# Minibinder edits against an archaeal methylated-DNA--[protein]-cysteine S-methyltransferase

The site on this archaeal methylated-DNA--[protein]-cysteine S-methyltransferase posed a problem of mixed chemistry. A binder had to cover a loop rich in proline and isoleucine, together with a helix carrying both polar and nonpolar side chains, while basic residues lay at the margins. All structures and binding effects described here were computed, not measured.

Target sequence: MRENKLRRSSNRQILATLEGYGLTEFQTAVLKATLSIPKGETRTYKQIASLVGRPRAYRAVGTALKNNPLPIIIPCHRVIRSDGETGNYNGTGRSGRLKKIKLLKMEGAL

Starting binder: QNLRLRMYMMKALEILLENKVDLGDMTEDVARRMFEKVARENGVSPDEYPDTVEEFAKEIVDMYFDFMQ

Predicted complex (target, then binder):
Amino acid sequence: MRENKLRRSSNRQILATLEGYGLTEFQTAVLKATLSIPKGETRTYKQIASLVGRPRAYRAVGTALKNNPLPIIIPCHRVIRSDGETGNYNGTGRSGRLKKIKLLKMEGAL
Amino acid sequence: QNLRLRMYMMKALEILLENKVDLGDMTEDVARRMFEKVARENGVSPDEYPDTVEEFAKEIVDMYFDFMQ
């Protein structure tokens, strides 16, 4: 695993900026966990829920990611369903799902 | 107030990433112009914060390259 001082500084700035959006502790934890997903990888909603200490709250994880104030920067598109389906992106049904699939393919995660 | 300007910096970065600006074109001037555009759209005159504008232009470039690696 490569250590990068600039990347850690970038993540710190991103997380500090989230304070300006008035988010709940739960949403902040979900976005922090999501920020850590590397390009080319995915996690499931269930994995994120477990990581943030609320393993049964995977639907609430979906809601928190739907309301992500910094899309692309915080890569909510890298969170998918446990059955391998991508799920929705920005809560926009089919068109959002297609955008999510495109982003994942461009990153090499599909 | 500094937090609000940083939120605009992050929005400028998001827009540049979404537009997939070529790395050879990702300069401080490009970053500065995008930040200034976002700031003006939100009712803030970037002319009042010249040191912040310069600092944030550099931060946007650094973060863009970090993100694209």

The binder met the target through its helices 1 and 3. Each mutant carried one edit and was compared with the incumbent, the best design up to that point.

## p.Glu18Gln

The p.Glu18Gln mutant was predicted to bind better and became the incumbent. In helix 1, glutamate and glutamine both packed against the target's loop residue Ile72. With that contact unchanged, the benefit may have come from removing a charge beside a nonpolar side chain.

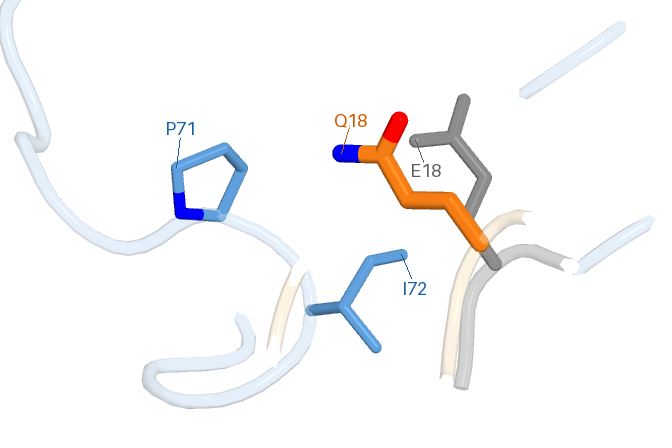
The p.Glu18Gln edit beside target Pro71 and Ile72, with the old side chain gray, the new one orange and target residues blue. Here and below, any dashes link polar atoms that lie close in one sampled model; the text follows the consensus of the predictions, so the two can differ.

## p.Glu14Arg

A large predicted loss followed p.Glu14Arg, which was discarded. Glu14, in helix 1, had rested on target Pro71, and arginine reached Ile73 as well. The extra reach probably did not repay the cost of putting a bulky cation against this nonpolar loop.

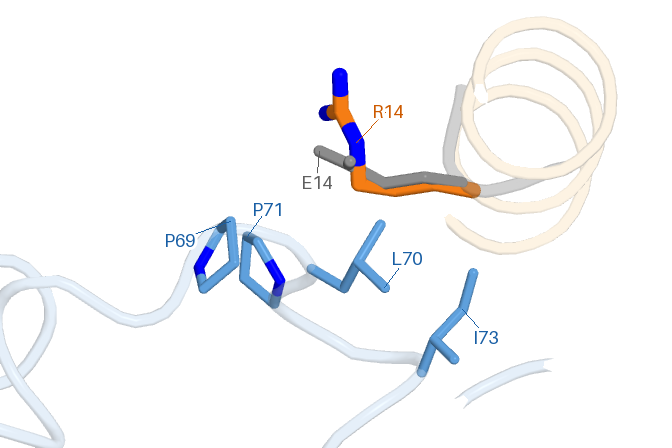
The p.Glu14Arg edit with target Pro69, Leu70, Pro71 and Ile73.

## p.Arg6Trp

The p.Arg6Trp edit was expected to hurt badly and was dropped. Arg6, early in helix 1, had hydrogen-bonded to Gln13 on the target helix, but the mutant could not be placed reliably. A rigid indole was presumably a poor substitute for a long, flexible donor.

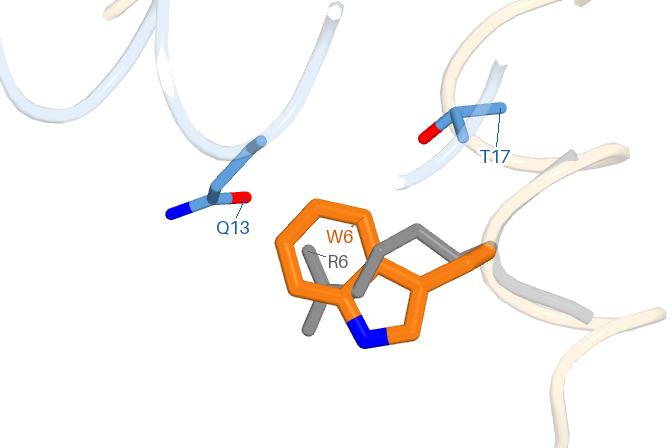
The p.Arg6Trp mutant laid onto the earlier design's pose, near target Gln13 and Thr17.

## p.Arg6Leu

With p.Arg6Leu, the binder was predicted to bind worse, so arginine stayed. Leucine gave up the hydrogen bond and only grazed target Gln13, Ala16 and Thr17. Binder Lys20 also came near the like-charged target Lys102, and binder Asp66 lost its packing on target Arg7. Both replacements of Arg6 suggested that its polar tip mattered.

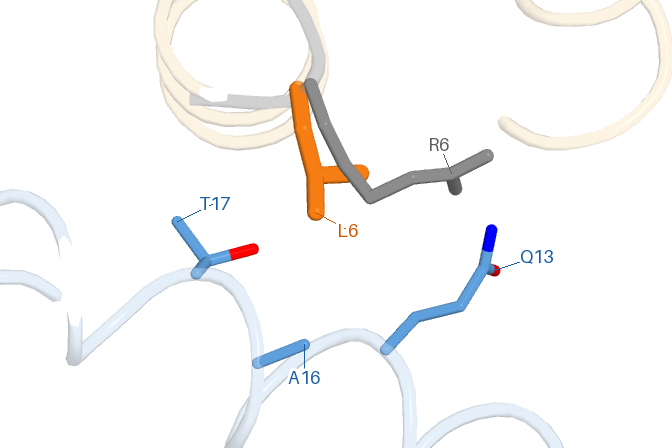
The p.Arg6Leu edit with target Gln13, Ala16 and Thr17.

## p.Met63Lys

The p.Met63Lys edit was predicted to diminish binding sharply and was rejected. Met63, in helix 3, had lain against target Ser10 and Ile14, whereas the lysine mutant had no dependable binding geometry. Partly burying a charge beside isoleucine was a plausible cause.

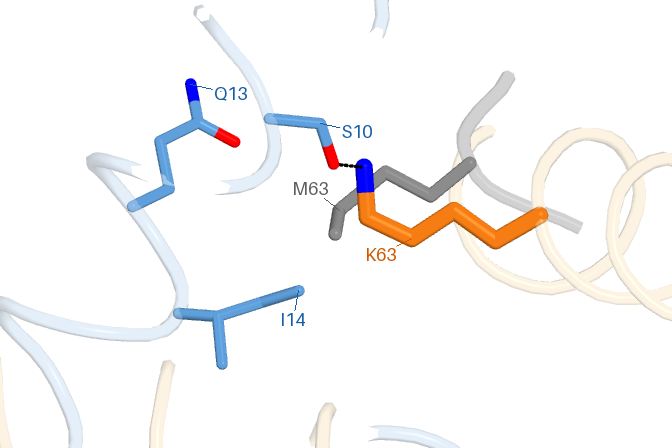
The p.Met63Lys edit with target Ser10, Gln13 and Ile14.

## p.Leu17Glu

For p.Leu17Glu the predicted loss was large, and the incumbent stood. Leu17, in helix 1, had made a hydrophobic contact with target Ile72. The mutant's placement was uncertain, perhaps because a carboxylate there would shed water without finding a polar partner.

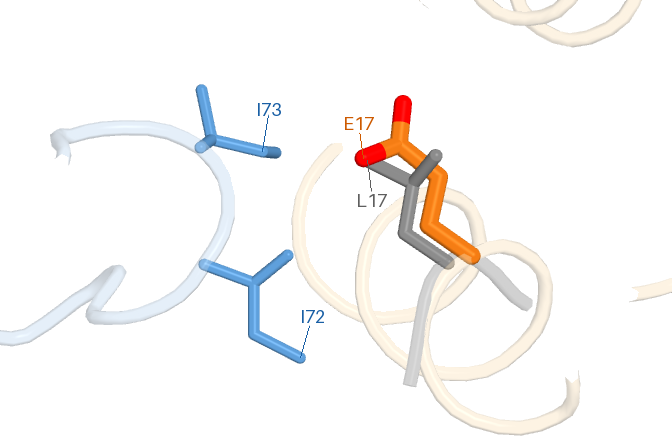
The p.Leu17Glu edit with target Ile72 and Ile73.

## p.Leu3Asn

Predicted binding was about the same with p.Leu3Asn, which was not kept. Leu3, near the start of helix 1, had packed on target Gly20, while asparagine just brushed Ala16 and Gly20. Binder Met7 lost target Thr17, but binder Met10, Lys20 and Glu59 gained contacts with target Ile73, Met106 and Gln13, respectively. These shifts may have offset one another.

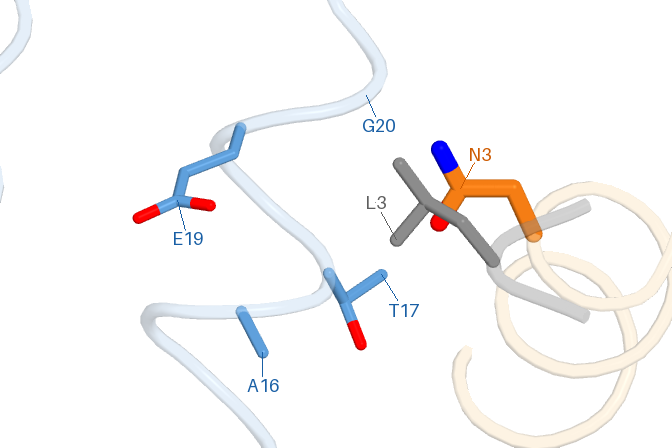
The p.Leu3Asn edit with target Ala16, Thr17, Glu19 and Gly20.

## p.Leu17Arg

The p.Leu17Arg mutant was predicted to bind far worse and was set aside. Leucine's packing on target Ile72 gave way to a complex that could not be modelled with confidence. Since charges of both signs had fared badly here, the position appeared to need a nonpolar side chain.

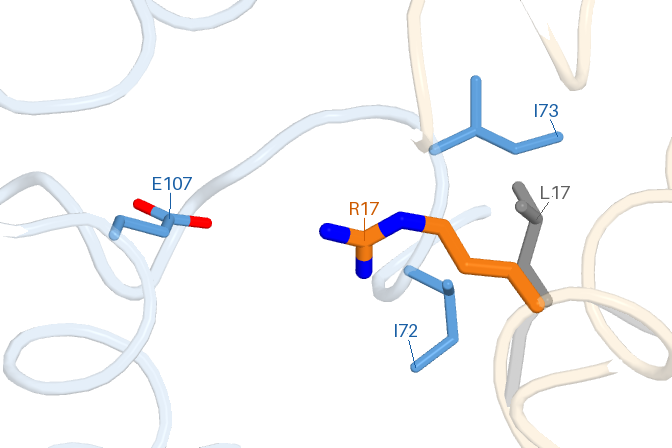
The p.Leu17Arg edit with target Ile72, Ile73 and Glu107.

## p.Glu14Ser

The p.Glu14Ser edit brought a predicted gain and joined p.Glu18Gln in the incumbent. Where glutamate had simply rested on target Pro71, serine hydrogen-bonded to that residue's backbone and packed on Leu70 and Ile73. Binder Met10 gained target Leu70, binder Gln18 gained Pro71, and binder Lys11 hydrogen-bonded to the Pro69 backbone.

In helix 3, Met63 lost target Ser10 and Ile14, and Asp66 lost its packing on target Arg7. The small side chain seemed to let helix 1 settle closer to the loop, outweighing those losses.

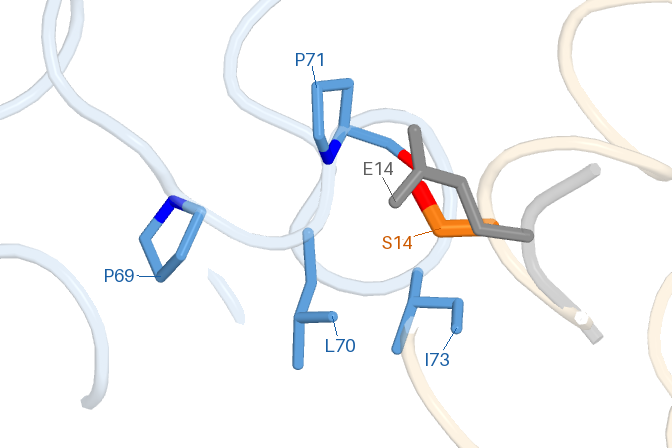
The p.Glu14Ser edit with target Pro69, Leu70, Pro71 and Ile73.

## p.Leu13Val

The p.Leu13Val edit was expected to hurt and was not adopted. Both side chains packed on target Ile73 from helix 1, so the contacts did not explain the result. Valine's shorter reach or lower helix propensity may have contributed.

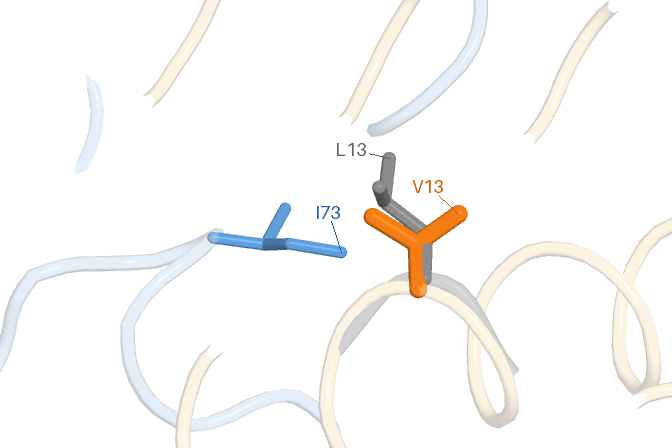
The p.Leu13Val edit with target Ile73.

## p.Ser14Leu

Binding was predicted to be much worse with p.Ser14Leu, and serine remained. Leucine touched only target Pro71, giving up Leu70, Ile73 and the backbone hydrogen bond. The loop contacts that binder Met10, Lys11 and Gln18 had acquired also vanished, although binder Asp62 and Met63 picked up target Leu6 and Ser10. With glutamate, arginine and leucine all behind serine, this spot apparently suited a small hydrogen-bond donor.

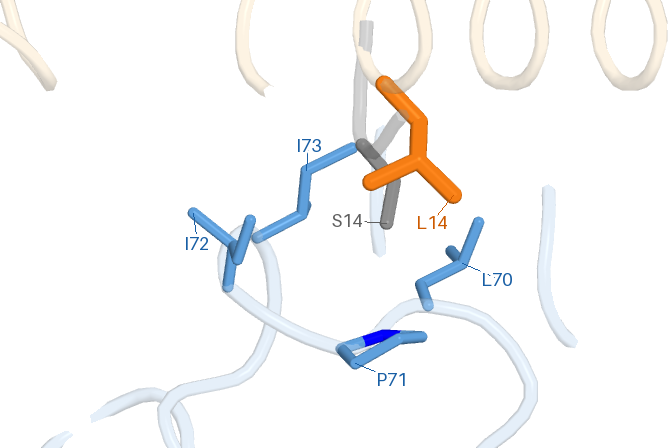
The p.Ser14Leu edit with target Leu70, Pro71, Ile72 and Ile73.

## p.Met10Trp

The p.Met10Trp mutant showed a predicted loss and went no further. From helix 1, Met10 had bridged the target's helix (Ile14, Thr17) and loop (Leu70, Ile73). Tryptophan kept these contacts and added Ser10 and Gln13, while binder Arg6 and Lys11 gained packing on target Gln13 and Leu70. The broader contact did not explain the outcome, though the rigid ring may have fitted awkwardly.

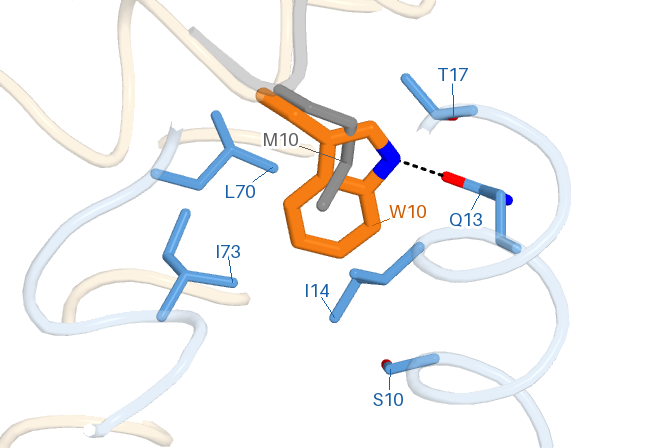
The p.Met10Trp edit with target Ser10, Gln13, Ile14, Thr17, Leu70 and Ile73.

## p.Lys20Leu

The p.Lys20Leu edit was predicted to diminish binding greatly, so lysine was retained. Lys20, late in helix 1, had made only glancing contact with target Met106, yet the mutant yielded no trustworthy complex. So light a contact could not account for the size of the effect.

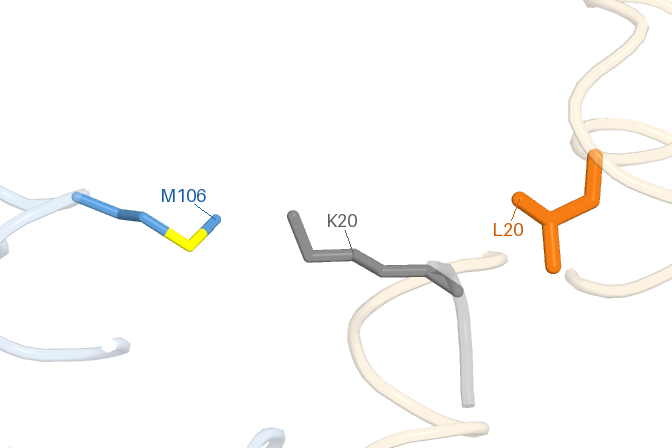
The p.Lys20Leu mutant laid onto the earlier design's pose, near target Met106.

## p.Phe67Ile

The p.Phe67Ile edit was predicted to boost binding and was carried into the incumbent. Phe67, late in helix 3, had packed on target Ile73, and isoleucine held that contact while adding Leu6. Binder Asp62 formed a salt bridge with target Arg7, binder Val21 met target Met106, and binder Met63 regained target Ser10, though binder Lys11 lost its hydrogen bond to the target's Pro69 backbone. A compact aliphatic group may have seated helix 3 better than the ring did.

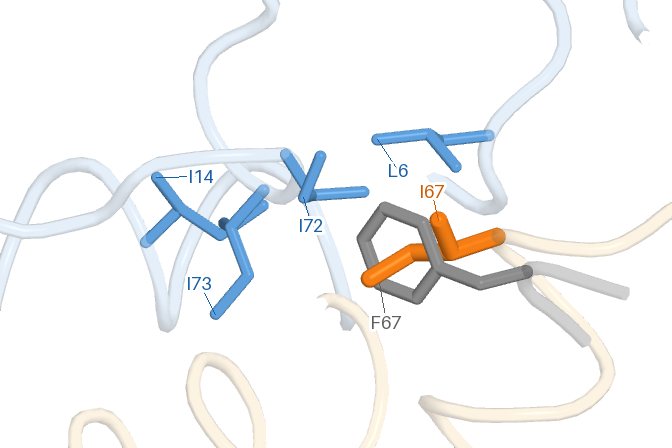
The p.Phe67Ile edit with target Leu6, Ile14, Ile72 and Ile73.

## p.Met10Leu

The p.Met10Leu mutant was predicted to bind worse, leaving methionine in place. Leucine kept target Ile14, Thr17 and Leu70 but traded Gln13 for Ile73. Binder Lys11 recovered its hydrogen bond, while binder Leu3 and Val21 lost target Gly20 and Met106, and the Asp62 salt bridge broke. Taken with tryptophan, this suggested that methionine's unbranched flexibility suited the space between helix and loop.

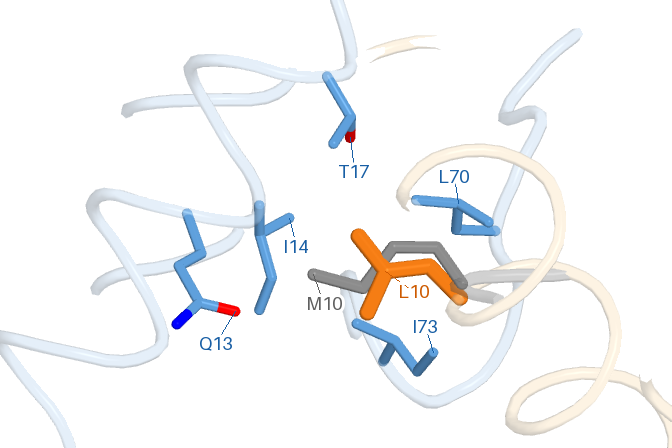
The p.Met10Leu edit with target Gln13, Ile14, Thr17, Leu70 and Ile73.

## p.Pro50Ala

The p.Pro50Ala edit gave a predicted loss and was not retained. Neither side chain at this helix 3 position touched the target consistently. Even so, binder Val21 lost target Met106, and target Arg7 lost both its salt bridge to binder Asp62 and its backbone hydrogen bond to binder Asp66. Proline may have helped indirectly by positioning the helix.

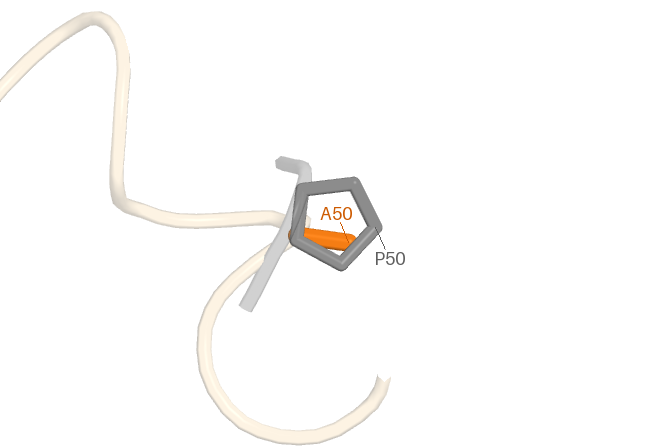
The p.Pro50Ala edit, with no target residue close enough to be drawn.

## The resulting design

The best design was p.Glu14Ser/p.Glu18Gln/p.Phe67Ile. It was predicted to bind far better than the starting binder, with a confidently modelled interface.

Final binder: QNLRLRMYMMKALSILLQNKVDLGDMTEDVARRMFEKVARENGVSPDEYPDTVEEFAKEIVDMYFDIMQ

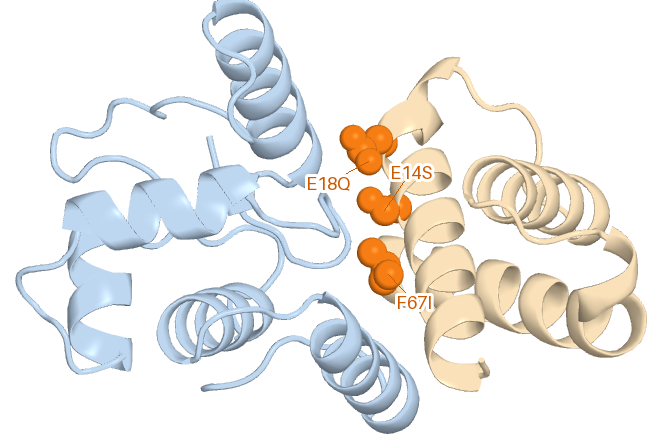
The whole final complex, with the target pale blue, the binder pale orange and the side chains that differ from the start as orange spheres.

## What the target wanted

Against the target loop from Leu70 to Ile73, the predictions favored uncharged binder side chains: small, hydrogen-bonding Ser14, neutral Gln18, leucines at 13 and 17, and Ile67, which also reached target Leu6. Along the target helix they favored flexible methionines at binder positions 10 and 63, with Arg6 as a donor to target Gln13. Binder Met7 packed on target Thr17, Gly20 and Tyr21, and binder Asp62 and Asp66 engaged target Arg7, but these were never edited.

The predictions argued against charge at binder position 17, lysine at 63, larger side chains at 14, valine at 13, and leucine or tryptophan at 6 and 10. Position 3 tolerated asparagine, whereas Lys20 and Pro50 were better left alone despite little or no direct contact.